Scientist: What surface does the binder cover on this target, the Activator of Hsp90 ATPase homologue 1/2-like C-terminal domain-containing protein from unclassified Planctomycetota? Here are the sequences.

Target: MTRSTGSQKMSNQDPETVARYEFEVPMEGSAEAVWAALTESTNAWWLADFRILGADSTVTFDAVPGGLLAERGKGGAGLVWYTVQMIVPGRSLHLVGHIAPSWGGPTLTMLQLVIDARGGSTVLRVSDALIGVCTDKQVGFLESGWKQLFTEGLAKYVAAAL

Starting binder, 94 residues: SKAEEIVREILSEDQADNLARGIRAVYRILSEEDKKEFVKFLKAVADDEKVARNFVKLFKEAVESGDPNPVYFLFDALDGFVKDPKYVEKLRNN

Modelled complex:
Amino acid sequence: MTRSTGSQKMSNQDPETVARYEFEVPMEGSAEAVWAALTESTNAWWLADFRILGADSTVTFDAVPGGLLAERGKGGAGLVWYTVQMIVPGRSLHLVGHIAPSWGGPTLTMLQLVIDARGGSTVLRVSDALIGVCTDKQVGFLESGWKQLFTEGLAKYVAAAL
Amino acid sequence: SKAEEIVREILSEDQADNLARGIRAVYRILSEEDKKEFVKFLKAVADDEKVARNFVKLFKEAVESGDPNPVYFLFDALDGFVKDPKYVEKLRNN
């Protein structure tokens, strides 16, 4: 019942949804080079415009179960972008992140990264599943942000290392 | 400009840099159509000294509380601007 009934006392509930997106990023390096860059050189390829604690913040990635993709800034400021839920070394990562209510949540994001070697070429496959409070625009915003980080950051870093 | 003076008056150098980087990040990730709305929003805020001052104070409060990142702060403000014809007036009177 979506119209003018006695159910108007639901004003303290936000609509929630399940959303998904996926895309691929071509890579000009080997699967091993992409994996190393992704997990060992994170601070080098993470774009400055996406460092929310300052252009001189440090972005680190501890690629083990329970390890953190995290940013640290001045004065002990810090945040966790994602936690490693599952890892197959050299192949895949499942990451879990949280979007706080003040950031447009509460939302859970489950980001999956898979390195796919295809007949002499390498592709990073990216998929995300979100559950909680989010709009179509917020989902597109997150998708576009990761797409930029992986294409303008990671892919360019891997290509330059050849 | 008057908006740059207001930013320097209210924000620290680190906070001003954070706002500038947030603006660039939002611009990079928006569709071409939404980029036009974002530029219109930024002009509307910058063109009125009282609006600009109140907006920059809201940003300062958000950053100092540690709650929203600058990208989401700006996205949320843009959404408000697009959806509410009186957004700028309300911001001016706050």

Colleague: It covers one face of a target helix, K137 to Q148, two loops, A48 to A55 and A100 to G104, and K74 on a strand. The binder meets these mainly with its second and fifth helices. Every structure here is a prediction, and effects on binding are computed from those models, not measured.

Scientist: The first variant is R21V, in the binder's second helix. What does the swap do?

Colleague: R21 hydrogen-bonds to the backbone of target A48 and R51 and rests against G54 and A55. The predicted effect is strongly negative, with no reliable binding position. Valine is short and has no side-chain hydrogen-bond donor, so it probably cannot hold that loop.

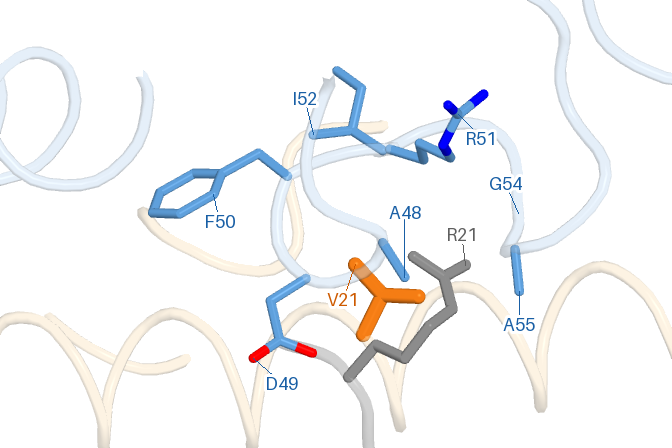
R21V near target A48, R51, G54 and A55, with the old side chain gray, the new one orange and the target blue. Only one of the repeated predictions is pictured each time, with dashes for its possible hydrogen bonds; the text counts only contacts that most of the models share.

Scientist: What about D67N with N69K, in the binder loop before the fifth helix?

Colleague: D67 grazes target S102 and W103, while N69 lies against I52 and W103. Together the swaps have a large negative predicted effect, and the complex becomes uncertain. A long, charged lysine may suit those hydrophobic neighbours poorly, though either swap could be responsible.

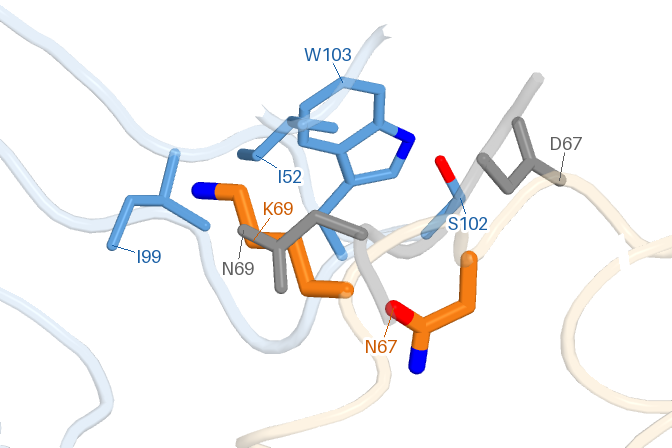
D67N and N69K near target I52, S102 and W103.

Scientist: Back in the second helix, how does A25D fare?

Colleague: A25 sits against target D49. The effect is predicted to be sharply negative, and no convincing placement emerges. Aspartate would bring extra bulk and a like charge right beside D49.

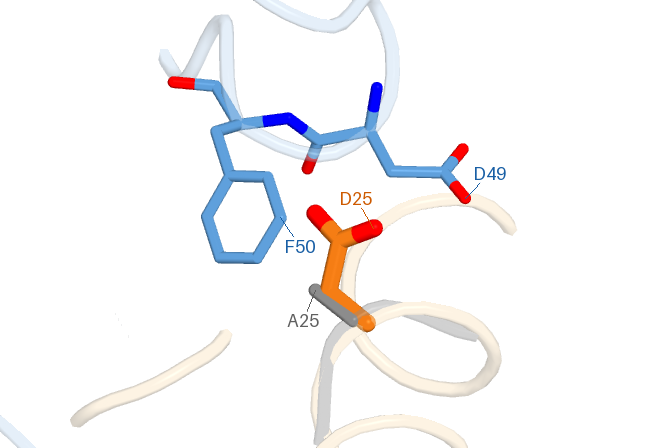
A25D near target D49 and F50, with the variant overlaid on the earlier design's pose.

Scientist: And its neighbour, with R24F?

Colleague: R24 forms a salt bridge with target D49. Here the predicted effect is heavily negative, leaving the binder without a dependable position. Phenylalanine cannot pair with a carboxylate, which likely explains the loss.

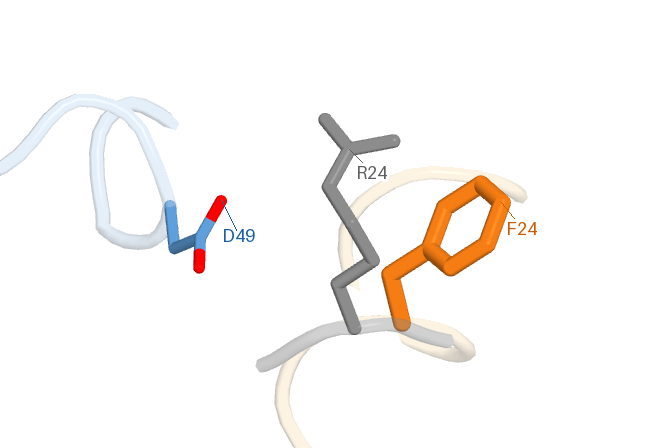
R24F beside target D49.

Scientist: Suppose R28A comes together with N69I.

Colleague: R28 pairs with target D49 and hydrogen-bonds to Q148, and N69 touches I52 and W103. The pair's predicted effect is very negative, with no trustworthy complex. Both swaps remove polar groups, but their shares cannot be separated.

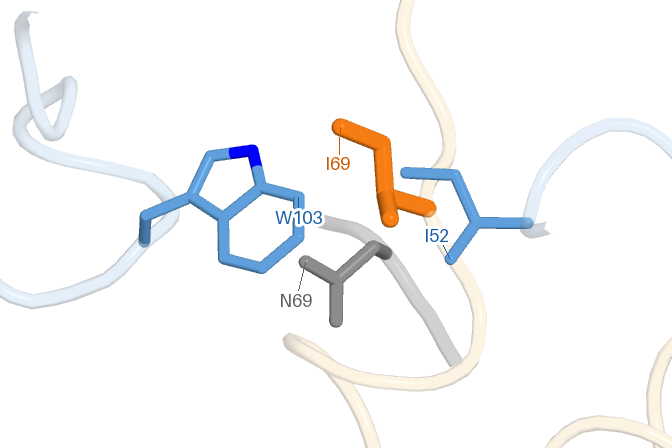
N69I near target I52 and W103.

Scientist: What happens with I29Y?

Colleague: I29 nestles among target F50, F141, S144 and G145, with a backbone hydrogen bond to S144. The predicted effect is negative, and the binder's placement is unresolved. Tyrosine may be too large and polar for that mostly hydrophobic hollow.

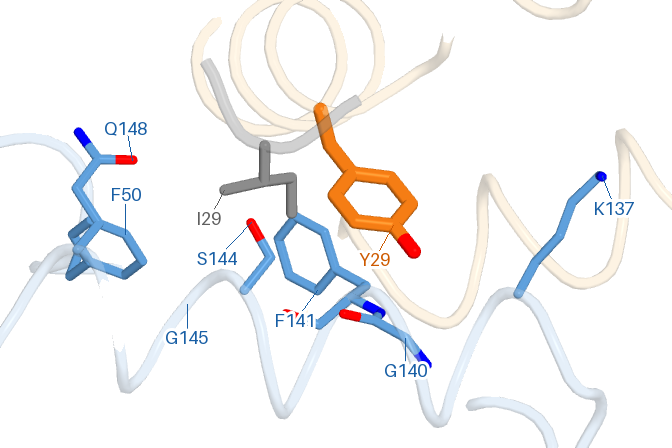
I29Y among target F50, F141, S144 and G145.

Scientist: And I29N combined with R28P?

Colleague: These replace the same isoleucine and the arginine that reaches target D49 and Q148. They have a negative predicted effect, again without a credible arrangement. Proline could distort the helix, and asparagine offers the phenylalanines little hydrophobic surface. The parent sequence remains the starting design.

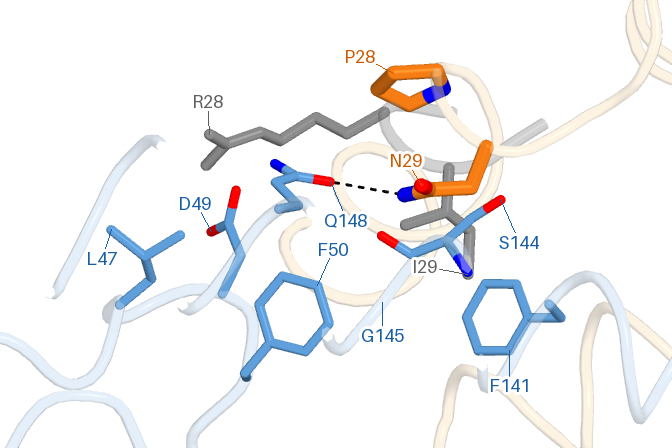
R28P and I29N near target D49, F50, F141 and Q148.

Scientist: In the fifth helix, what does F75Y do?

Colleague: F75 lies against target K137, Q138 and F141. The predicted effect is positive, so this variant becomes the parent sequence. Tyrosine still touches K137 and F141 and hydrogen-bonds to the K137 backbone, while binder R28 gains packing against Q148. The hydroxyl plausibly adds a polar anchor without sacrificing the ring.

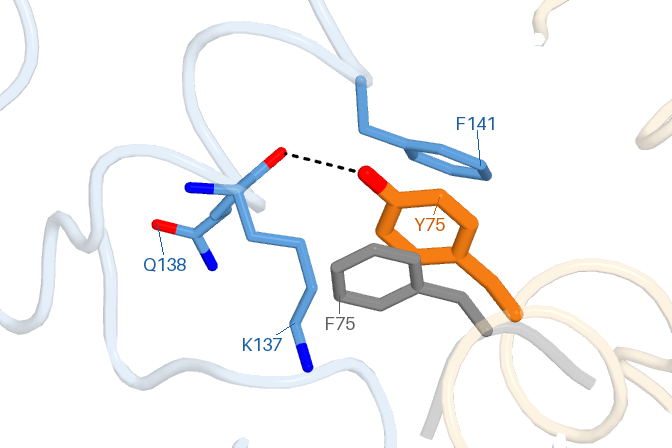
F75Y beside target K137, Q138 and F141.

Scientist: How about V63I, in the fourth helix?

Colleague: V63 makes no lasting contact with the target. The swap's predicted effect is positive, and it joins the parent sequence. Isoleucine stays clear of the target too, although binder R21 now leans on D49. Better packing within the binder is possible, but the contacts do not establish a cause.

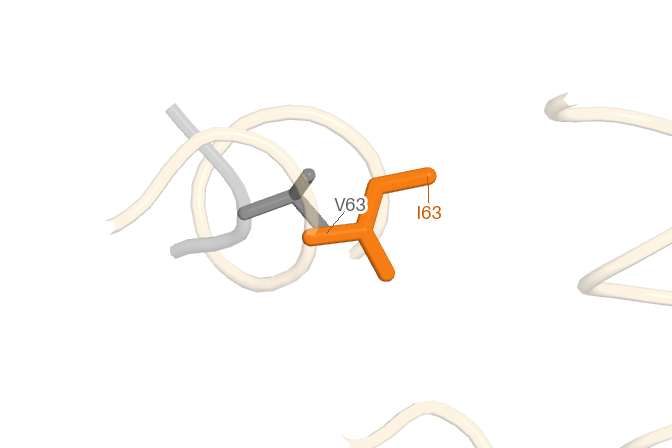
V63I, with no target residue close enough to be drawn.

Scientist: What comes of N18Y with P70V?

Colleague: N18 only brushes target G54, and P70, at the start of the fifth helix, meets I52. In prediction the effect is strongly negative, with no settled binding mode. Tyrosine might crowd the target loop, or losing proline might loosen the helix's start.

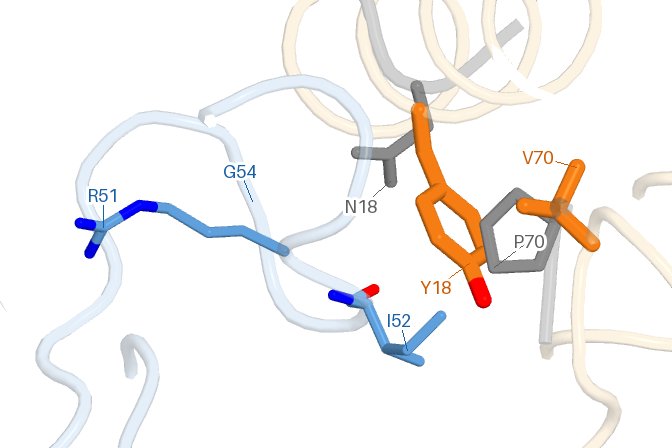
N18Y and P70V near target R51, I52 and G54.

Scientist: And N69A with Y72F?

Colleague: N69 contacts target I52 and W103, while Y72 spans S102, W103 and G104. A large negative effect is predicted. Alanine keeps both neighbours, but phenylalanine retains only W103. Binder A25 also loses contact with F50, and R28 its packing on Q148. Asparagine often stabilizes the start of a helix, so its removal may matter, but neither swap is isolated.

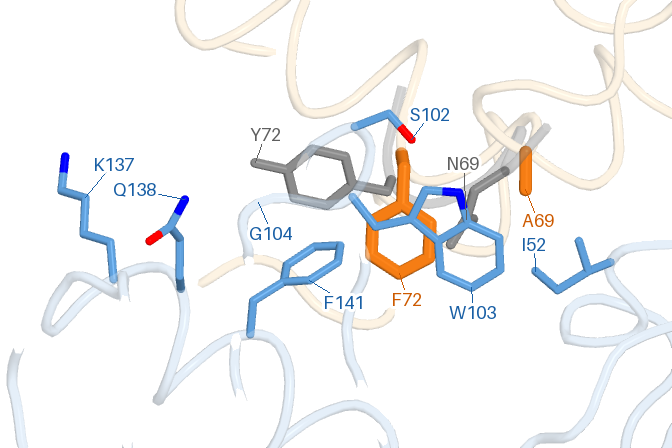
N69A and Y72F near target I52, S102, W103 and G104.

Scientist: What if Y75W is paired with D76N?

Colleague: Y75 rests on target K137 and F141, and D76 has no consistent partner. The predicted effect is about neutral, so the parent sequence stays. Tryptophan covers K137, Q138 and F141, while N76 remains unengaged. Another aromatic ring seems acceptable here, at least in this pairing.

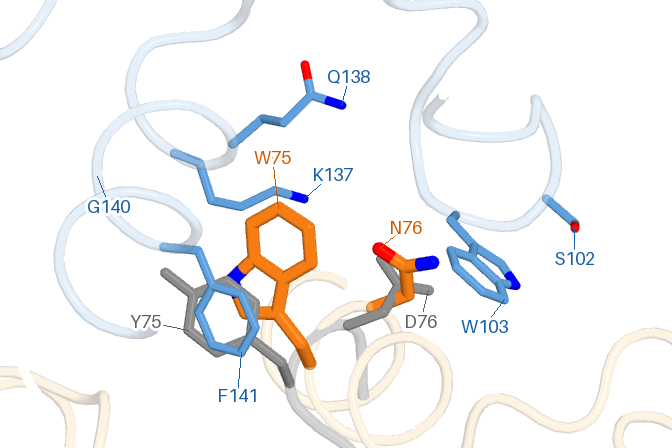
Y75W and D76N near target K137, Q138 and F141.

Scientist: How does Y72Q do on its own?

Colleague: It replaces the ring lying along target S102, W103 and G104. The predicted effect is negligible, and the swap is not kept. Glutamine touches only W103, so the other two contacts appear dispensable. That points toward N69A in the earlier pair, without proving it.

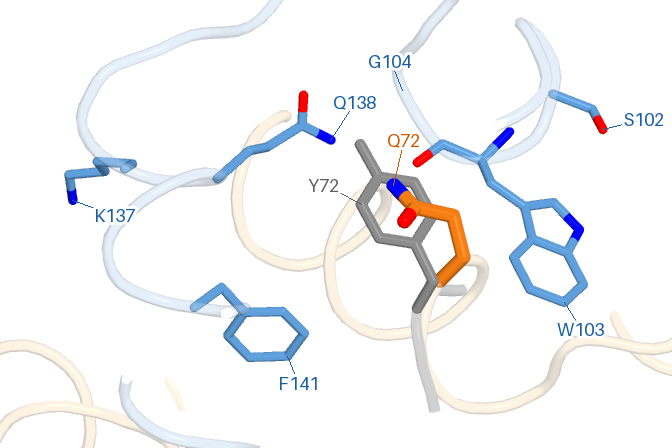
Y72Q near target S102, W103 and G104.

Scientist: What about N18D together with R28S?

Colleague: N18 skims target G54, while R28 has its salt bridge to D49 and contacts with Q148. The predicted effect is strongly positive, and both swaps enter the parent sequence. D18 still skims G54, S28 keeps only packing against Q148, and binder D76 now meets K137. The salt bridge from position 28 thus seems unnecessary. A smaller residue might let the helix settle, but the contacts leave the gain unexplained, and neither swap can take the credit alone.

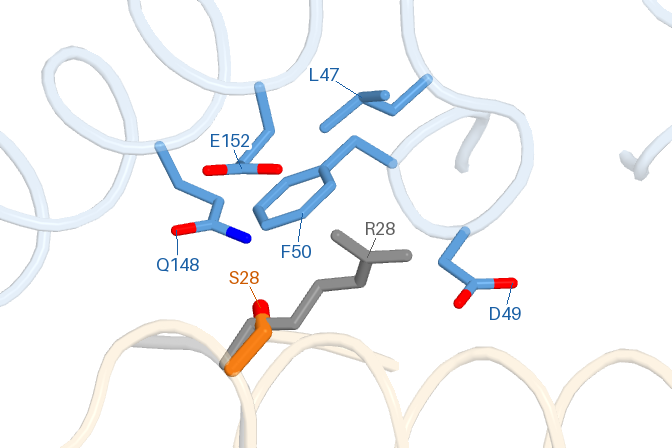
R28S near target D49, F50 and Q148.

Scientist: What does Y75Q do?

Colleague: Y75 hydrogen-bonds to the target's K137 backbone and lies against K137 and F141. This swap has a negative predicted effect and is dropped. Glutamine keeps only F141. Elsewhere, binder L30 gains contact with F141 as Y72 loses it, S28 leaves Q148, and D67 changes how it bonds to W103. A broad ring probably fills this site better than a flexible amide.

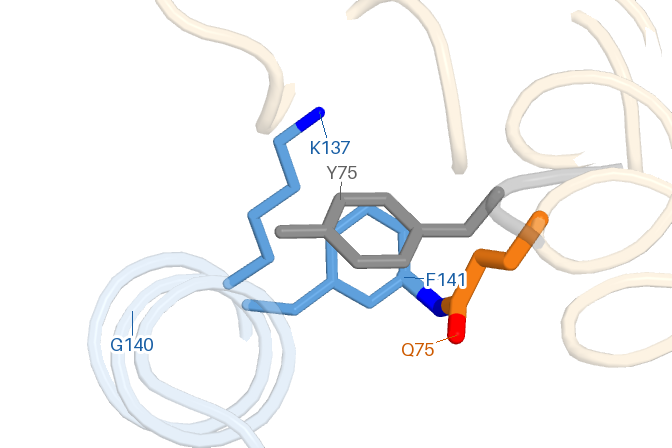
Y75Q beside target K137, G140 and F141.

Scientist: And A25I?

Colleague: A25 now fits against target D49 and F50. The predicted effect is severely negative, with no reliable complex. Since aspartate also fares badly here, limited space is the likely common cause.

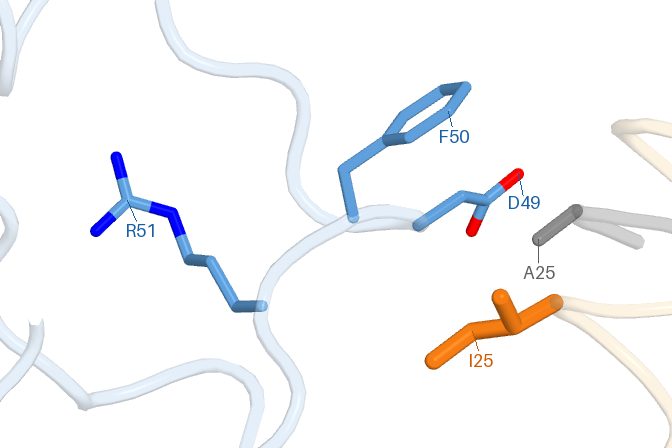
A25I beside target D49, F50 and R51.

Scientist: Which design comes out best overall?

Colleague: The one carrying N18D, R28S, V63I and F75Y. Its predicted effect relative to the start is strongly positive, and its interface is modelled with confidence.

Final binder: SKAEEIVREILSEDQADDLARGIRAVYSILSEEDKKEFVKFLKAVADDEKVARNFVKLFKEAIESGDPNPVYFLYDALDGFVKDPKYVEKLRNN

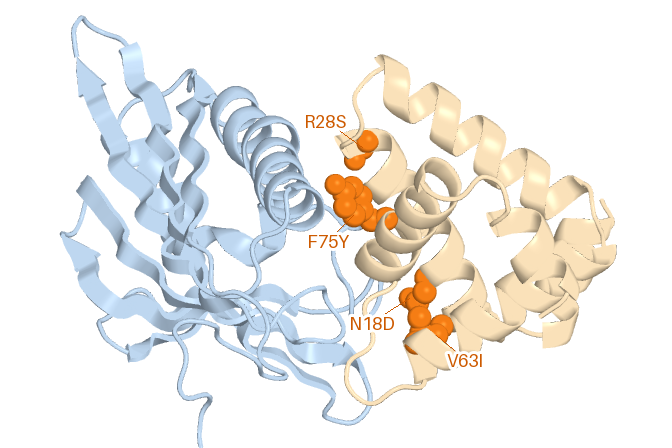
The final complex, with the target pale blue, the binder pale orange and side chains that differ from the start as orange spheres.

Scientist: So what does this target want from a binder?

Colleague: Along the target's A48 to A55 loop, the predictions favor arginine at binder position 21 for backbone hydrogen bonds, arginine at 24 to pair with D49, and a small alanine at 25. Against F50 and F141 they favor a compact hydrophobic isoleucine at 29. Position 75 prefers an aromatic ring beside K137 and F141, with tyrosine ahead of phenylalanine.

Serine at 28 and aspartate at 18 are favored as a pair, as is isoleucine at 63 away from the interface, while 72 tolerates glutamine. Binder N69 and P70, near I52, look worth keeping, although they change only in paired swaps. In the final model, binder D14 pairs with K74, and D76 and D79 with K137, but their individual worth is untested. The predictions argue against hydrophobic replacements at 21 or 24, extra bulk at 25, tyrosine at 29 and losing the ring at 75.